# Mutating a minibinder against an Ottowia dehydratase

The surface covered by the binder lay along a stretch of β-strand in the target, a 3-hydroxylacyl-ACP dehydratase from Ottowia, and extended over a nearby helix and loops. It mixed hydrophobic side chains with arginines and other polar groups. All structures and binding effects described here came from a predictive model, and none was measured in a laboratory.

Target sequence: MNHPETSSAWPGVAGQGHDWIAARVPHQGTMCLLDRVLNASPDAIRCAATSHRAAHHPMRQHGRLGAACGVEYAAQAMALHGALQAEQRGLPRPRRGLLVSVRGVTLHVARLDDVAGEITVMAQCEAESVDLCQYAFALHAGERPLVEGRATVMLDVSGPDSP

Starting binder, 87 residues: MAIIKVTALRLKKSGGIIILDVEFVYLYLEDDDDVQMTLAGVDDKKLYVAFYKNGKVKIVTLPLKKLPADGIYRVDDNGDVELLEQN

The starting design had no reliably predicted position on the target. A script chose the mutations, and each mutant was built from the best design so far and compared with it.

## The binder's strands and connecting loop

The mutant D34N/Q36L/I59E ranked worse than the start. It removed a negative charge from a binder loop, made a polar position on strand 3 hydrophobic, and put a charge in place of a hydrophobic residue on strand 5. Neither design docked convincingly, so no contact could explain the difference, and the mutations were dropped.

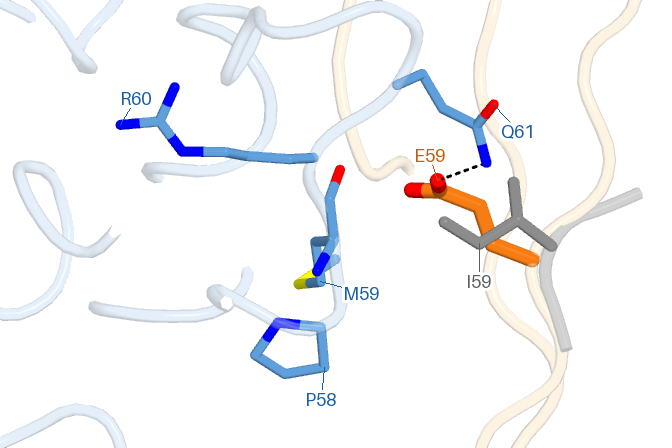
The binder's I59E mutation near target P58, M59, R60 and Q61, with the old side chain in gray, the new one in orange and target residues in blue. Only one of the repeated predictions is pictured each time, with dashes for its possible hydrogen bonds; the description keeps to bonds found in a majority of the models.

For E23D/L29F/A40V, predicted binding was reduced. On the binder's strand 2, an acidic side chain became shorter and a leucine became aromatic, while strand 3 gained a branched valine. The placement remained uncertain, leaving no basis for blaming any one change. The starting design was retained.

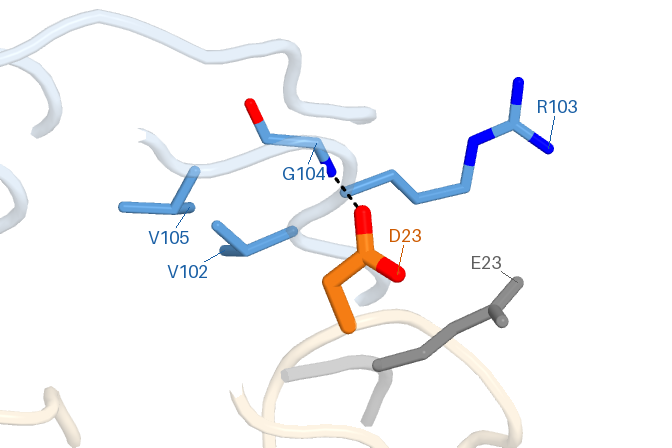
Binder mutation E23D with target V102, R103, G104 and V105, the old binder superimposed on the new pose.

F24T, alone on strand 2, was computed to be unfavorable. Threonine generally suits a β-strand, but it offers far less hydrophobic surface than phenylalanine. That loss might have mattered either to the binder's fold or to an interface, and without a dependable pose the two could not be distinguished. The phenylalanine stayed.

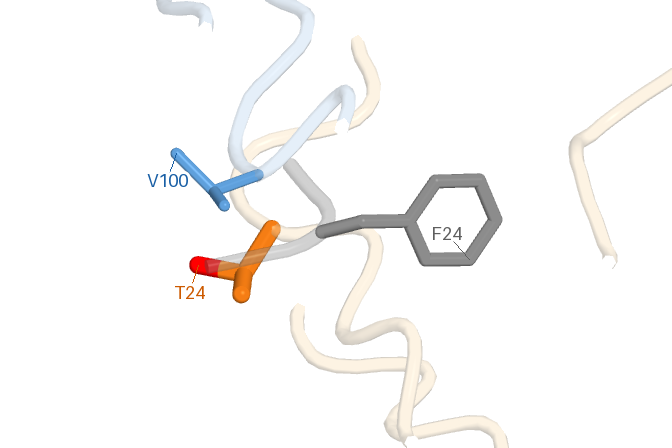
Binder mutation F24T beside target V100.

G41F/Y48N/Y52W came out behind in the prediction. This mutant added a ring to the binder's strand 3 and replaced two tyrosines on strand 4, one with a small amide and one with a larger ring system. It yielded no trustworthy contacts to interpret and was set aside.

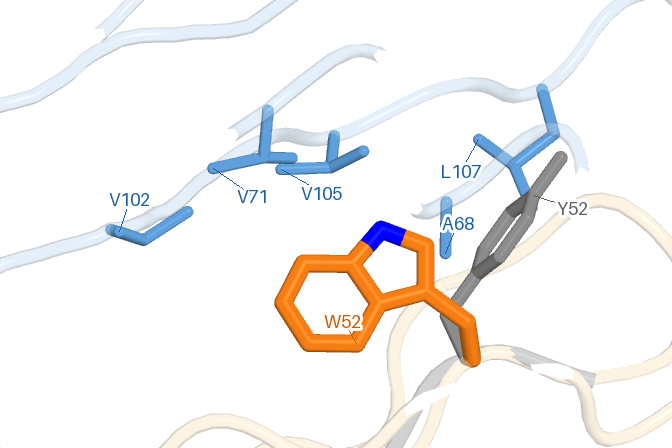
Binder mutation Y52W with target A68, V71, V102, V105 and L107, the old binder overlaid on the new pose.

With M37V/Y48Q, predicted binding was greatly improved. The binder now took up a defined position, in which its Q48, on strand 4, hydrogen-bonded to target Q61 and its V37, on strand 3, just grazed target L99. Glutamine can both donate and accept hydrogen bonds, making it a natural partner for another glutamine. Valine favors strand geometry and may have steadied the binder's sheet. These modest contacts did not fully account for so large a gain, and neither mutation was tested alone. The pair was carried forward in the new best design.

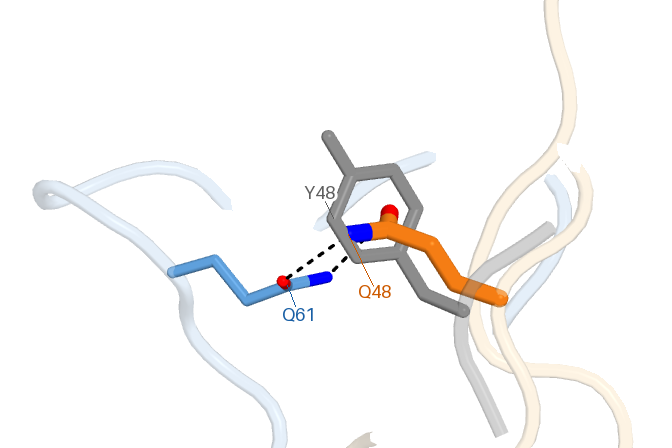
Binder mutation Y48Q beside target Q61.

## The target's helix and strand

E23Q/T38V/A40L ranked far worse than the best design so far. Before mutation, binder E23 had rested against target S101 and formed a salt bridge with R103. Binder T38 had packed against E72 on the target's helix and hydrogen-bonded to it, while binder A40 had lain in light contact with target M59, Q61, A68 and C69.

The mutant no longer had a dependable pose. Glutamine lacked the charge for the salt bridge, valine lacked the hydroxyl for the hydrogen bond, and leucine may have been too large for the alanine's space. Any of these could have contributed, and all three mutations were discarded.

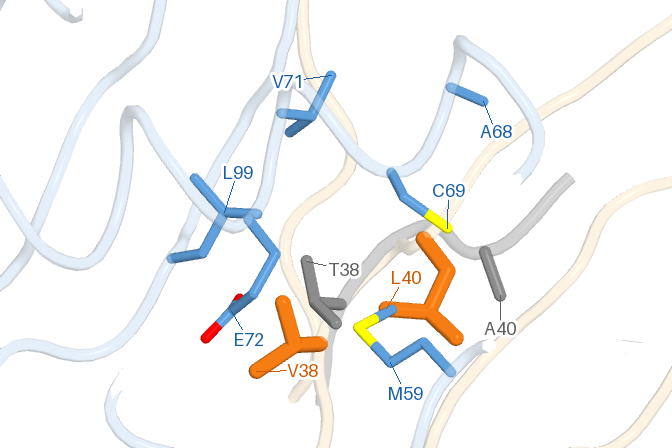
Binder mutations T38V and A40L with target M59, A68, C69, V71, E72 and L99, the mutant superimposed on the earlier design's pose.

The loop mutation D31F left predicted binding essentially unchanged. Binder D31 had made no persistent contact, whereas the phenylalanine lay against target L98 and M154, a suitable hydrophobic setting for a ring. Elsewhere, however, binder Y26 lost its packing on target L98, and binder D21 lost its hydrogen bond to the backbone of target G104. The gains and losses may have canceled, and the mutation was not kept.

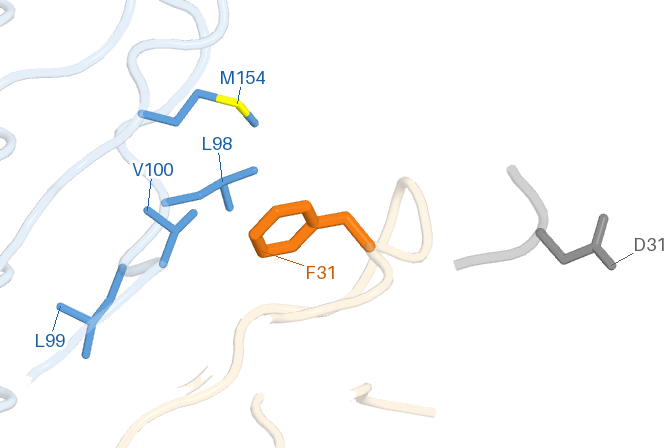
Binder mutation D31F with target L98, L99, V100 and M154, the old binder overlaid on the new pose.

I17V/I19L/D33Q came out about level in the prediction. On the binder's strand 2, V17 packed against target T106 as the isoleucine had. Binder L19 also settled against T106, where I19 had only brushed target V105 and T106. In the binder's loop, Q33 gave up the aspartate's salt bridges to target R95 and R96 but kept a backbone hydrogen bond to R96. Either those salt bridges were worth little, as exposed ones often are, or the other changes offset their loss. The best design so far stood.

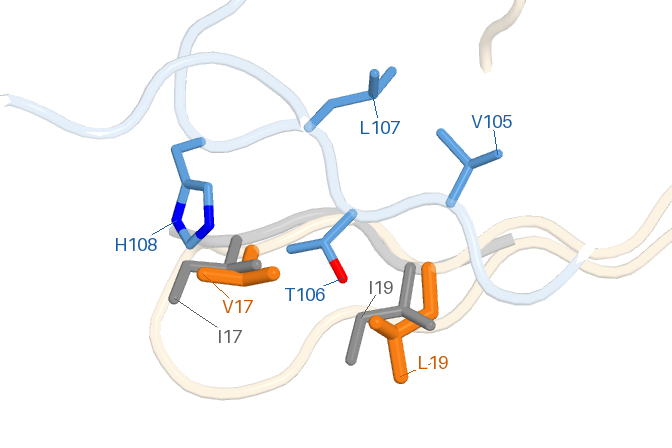
Binder mutations I17V and I19L with target V105, T106, L107 and H108.

I18H made no appreciable difference to predicted binding. Binder I18, on strand 2, had been hydrogen-bonded to target L107, backbone to backbone. Histidine preserved that link and added packing against the same leucine. Because the bond used main-chain atoms, it could plausibly survive a considerable change of side chain. The extra contact brought no evident benefit, so the isoleucine remained.

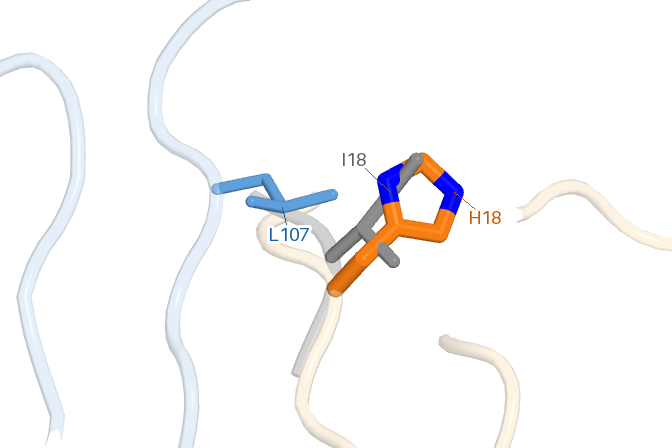
Binder mutation I18H beside target L107.

The combination I19T/Y28E/I59V was computed to be favorable. Binder T19 packed against target G104, replacing the isoleucine's light contact with V105 and T106. Binder Y28 had only skimmed target R96, and the glutamate found no lasting partner. On strand 5, binder V59 kept the isoleucine's contact with target Q61 but not the one with target M59.

Elsewhere, binder I18 gained packing on target L107. Binder D34 lost a salt bridge to target R95, binder L39 lost its packing on target A68, and binder Q48 lost its hydrogen bond to target Q61, which was therefore apparently dispensable by this stage. Smaller side chains may have let the binder sit more comfortably, but the contacts singled out no cause. All three mutations passed into the new best design.

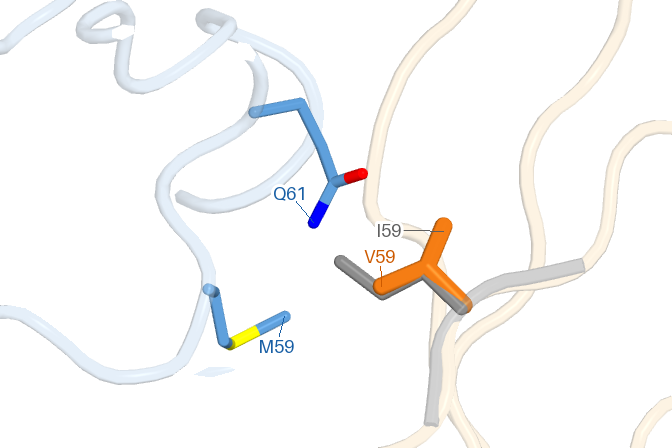
Binder mutation I59V with target M59 and Q61.

## Around the target's R95 to L99

When D31F was made in this new background, it ranked worse. Binder D31 now had a backbone hydrogen bond to target R95, while the phenylalanine made no steady contact. Binder D33 also lost its backbone hydrogen bond to target R96. New contacts from binder L20 to target V105, binder D34 to target R96 and binder Q36 to target L98 did not compensate.

The same mutation had earlier been neutral, when the aspartate had no partner and the ring found one. Its effect thus seemed to depend on how the loop lay against the target. The aspartate was retained.

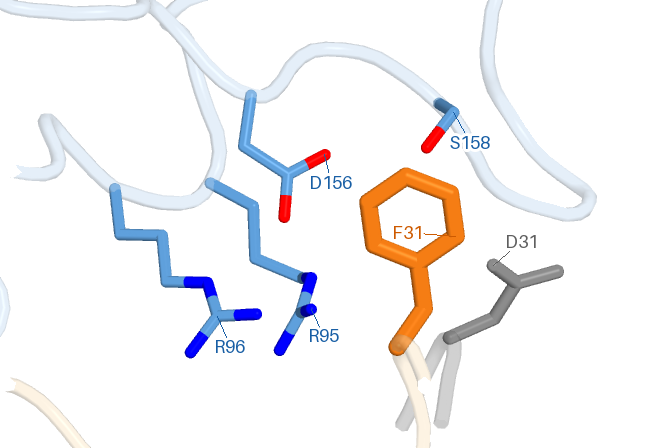
Binder mutation D31F with target R95, R96, D156 and S158.

Y26W reduced predicted binding. The tyrosine, on the binder's strand 2, had packed against target L98 and L99 and hydrogen-bonded to the backbone of L99. Tryptophan kept only the L98 contact, although binder D34 regained its salt bridge to target R95. Tyrosine's combination of a compact ring and a hydroxyl probably fitted this spot better than the bulkier indole did, and the mutant was rejected.

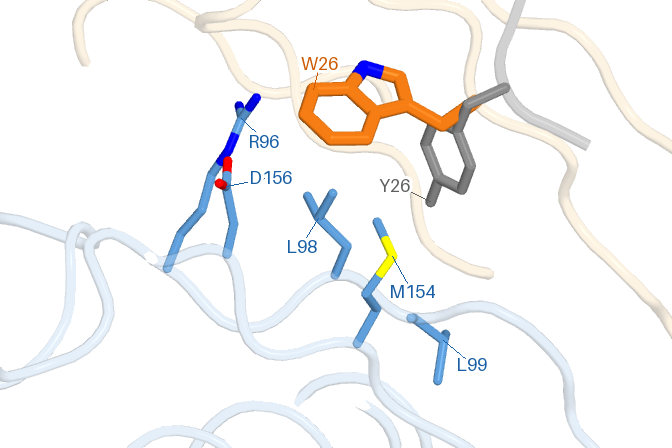
Binder mutation Y26W with target R96, L98, L99, M154 and D156.

E30W came out far behind in the prediction. Binder E30, in the loop, had made only glancing contact with target R96, and the tryptophan made none that persisted. Elsewhere, binder L20 gained packing on target V105. These small shifts did not explain the size of the penalty. Removing a negative charge near arginines, or exposing a large hydrophobic ring, might have been responsible. The glutamate stayed.

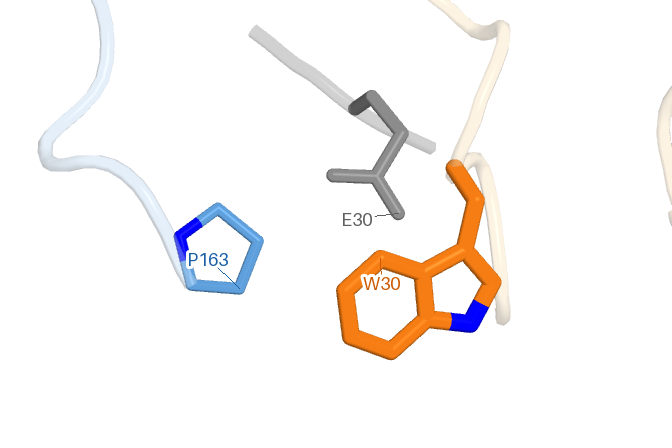
Binder mutation E30W with target P163.

## Along the target's V100 to G104

V22W was computed to be strongly unfavorable. Binder V22, on strand 2, had shared backbone hydrogen bonding with target V102, whereas the tryptophan merely brushed target V102 and R103. The damage spread in both directions, as binder D21 and Y26 lost their hydrogen bonds to the backbones of target G104 and L99. A new salt bridge from binder D33 to target R95 did not make up for it. The large ring probably wedged the paired strands apart, and the valine was kept.

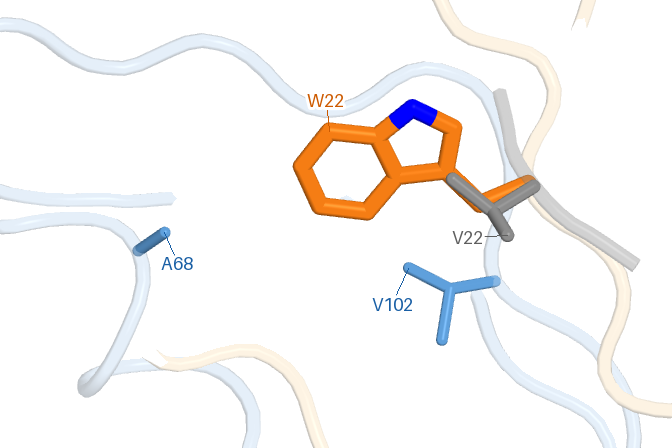
Binder mutation V22W with target A68 and V102.

At the next position, E23I greatly improved predicted binding. In the best design so far, binder E23 packed against target S101 but no longer showed its earlier salt bridge to R103. The isoleucine touched target V100 and S101 only lightly. The new bonds appeared farther away, where binder T19 hydrogen-bonded to target T106, and binder E30 and D31 made backbone hydrogen bonds to target R96.

Direct packing therefore seemed an unlikely explanation. Isoleucine's strong preference for β-strands may instead have steadied the pairing along its length. Aspartate and glutamine at this position had appeared only in lower-ranking triple mutants, which neither contradicted nor proved that idea. The isoleucine was adopted.

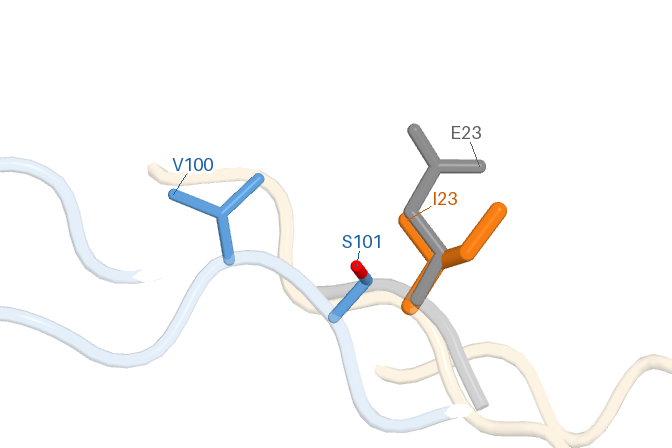
Binder mutation E23I with target V100 and S101.

## The interface as a whole

The best design overall carried I19T/E23I/Y28E/M37V/Y48Q/I59V. It ranked far better than the start and had a confidently predicted interface.

Final binder sequence: MAIIKVTALRLKKSGGIITLDVIFVYLELEDDDDVQVTLAGVDDKKLQVAFYKNGKVKVVTLPLKKLPADGIYRVDDNGDVELLEQN

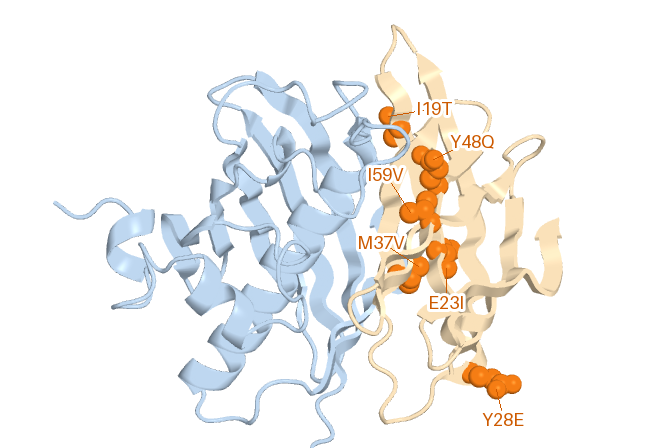
The final complex, with the target in pale blue, the binder in pale orange and the side chains that differ from the start as orange spheres.

Above all, the predictions favored a binder strand that paired with the target's strand. Binder I18, L20, V22 and F24 made backbone hydrogen bonds to target L107, G104 and V105, V102, and V100, respectively. Along this strand, the favored side chains were a compact valine at 22, isoleucine at 23, phenylalanine at 24 against target L99 and V100, and tyrosine at 26 for both packing and hydrogen bonding. Binder D21 and T19 added polar links to target G104 and T106, while position 18 tolerated histidine.

Beside the strand, the best model placed the binder's acidic loop against target R95 and R96, held by backbone hydrogen bonds from E30, D31 and D33. At the target's helix, binder T38 offered a hydroxyl to E72, and binder L39 packed against A68 and V71. Binder Y52, V57 and V59 covered the target's loops around H27, M31 and Q61. These helix and loop contacts were not tested by single mutations, so the need for those particular side chains was less certain.

The predictions argued against tryptophan at binder positions 22, 26 and 30, threonine at 24, and phenylalanine at 31 once the loop was engaged. They favored side chains that preserved close backbone pairing with the target over larger ones that merely offered more surface.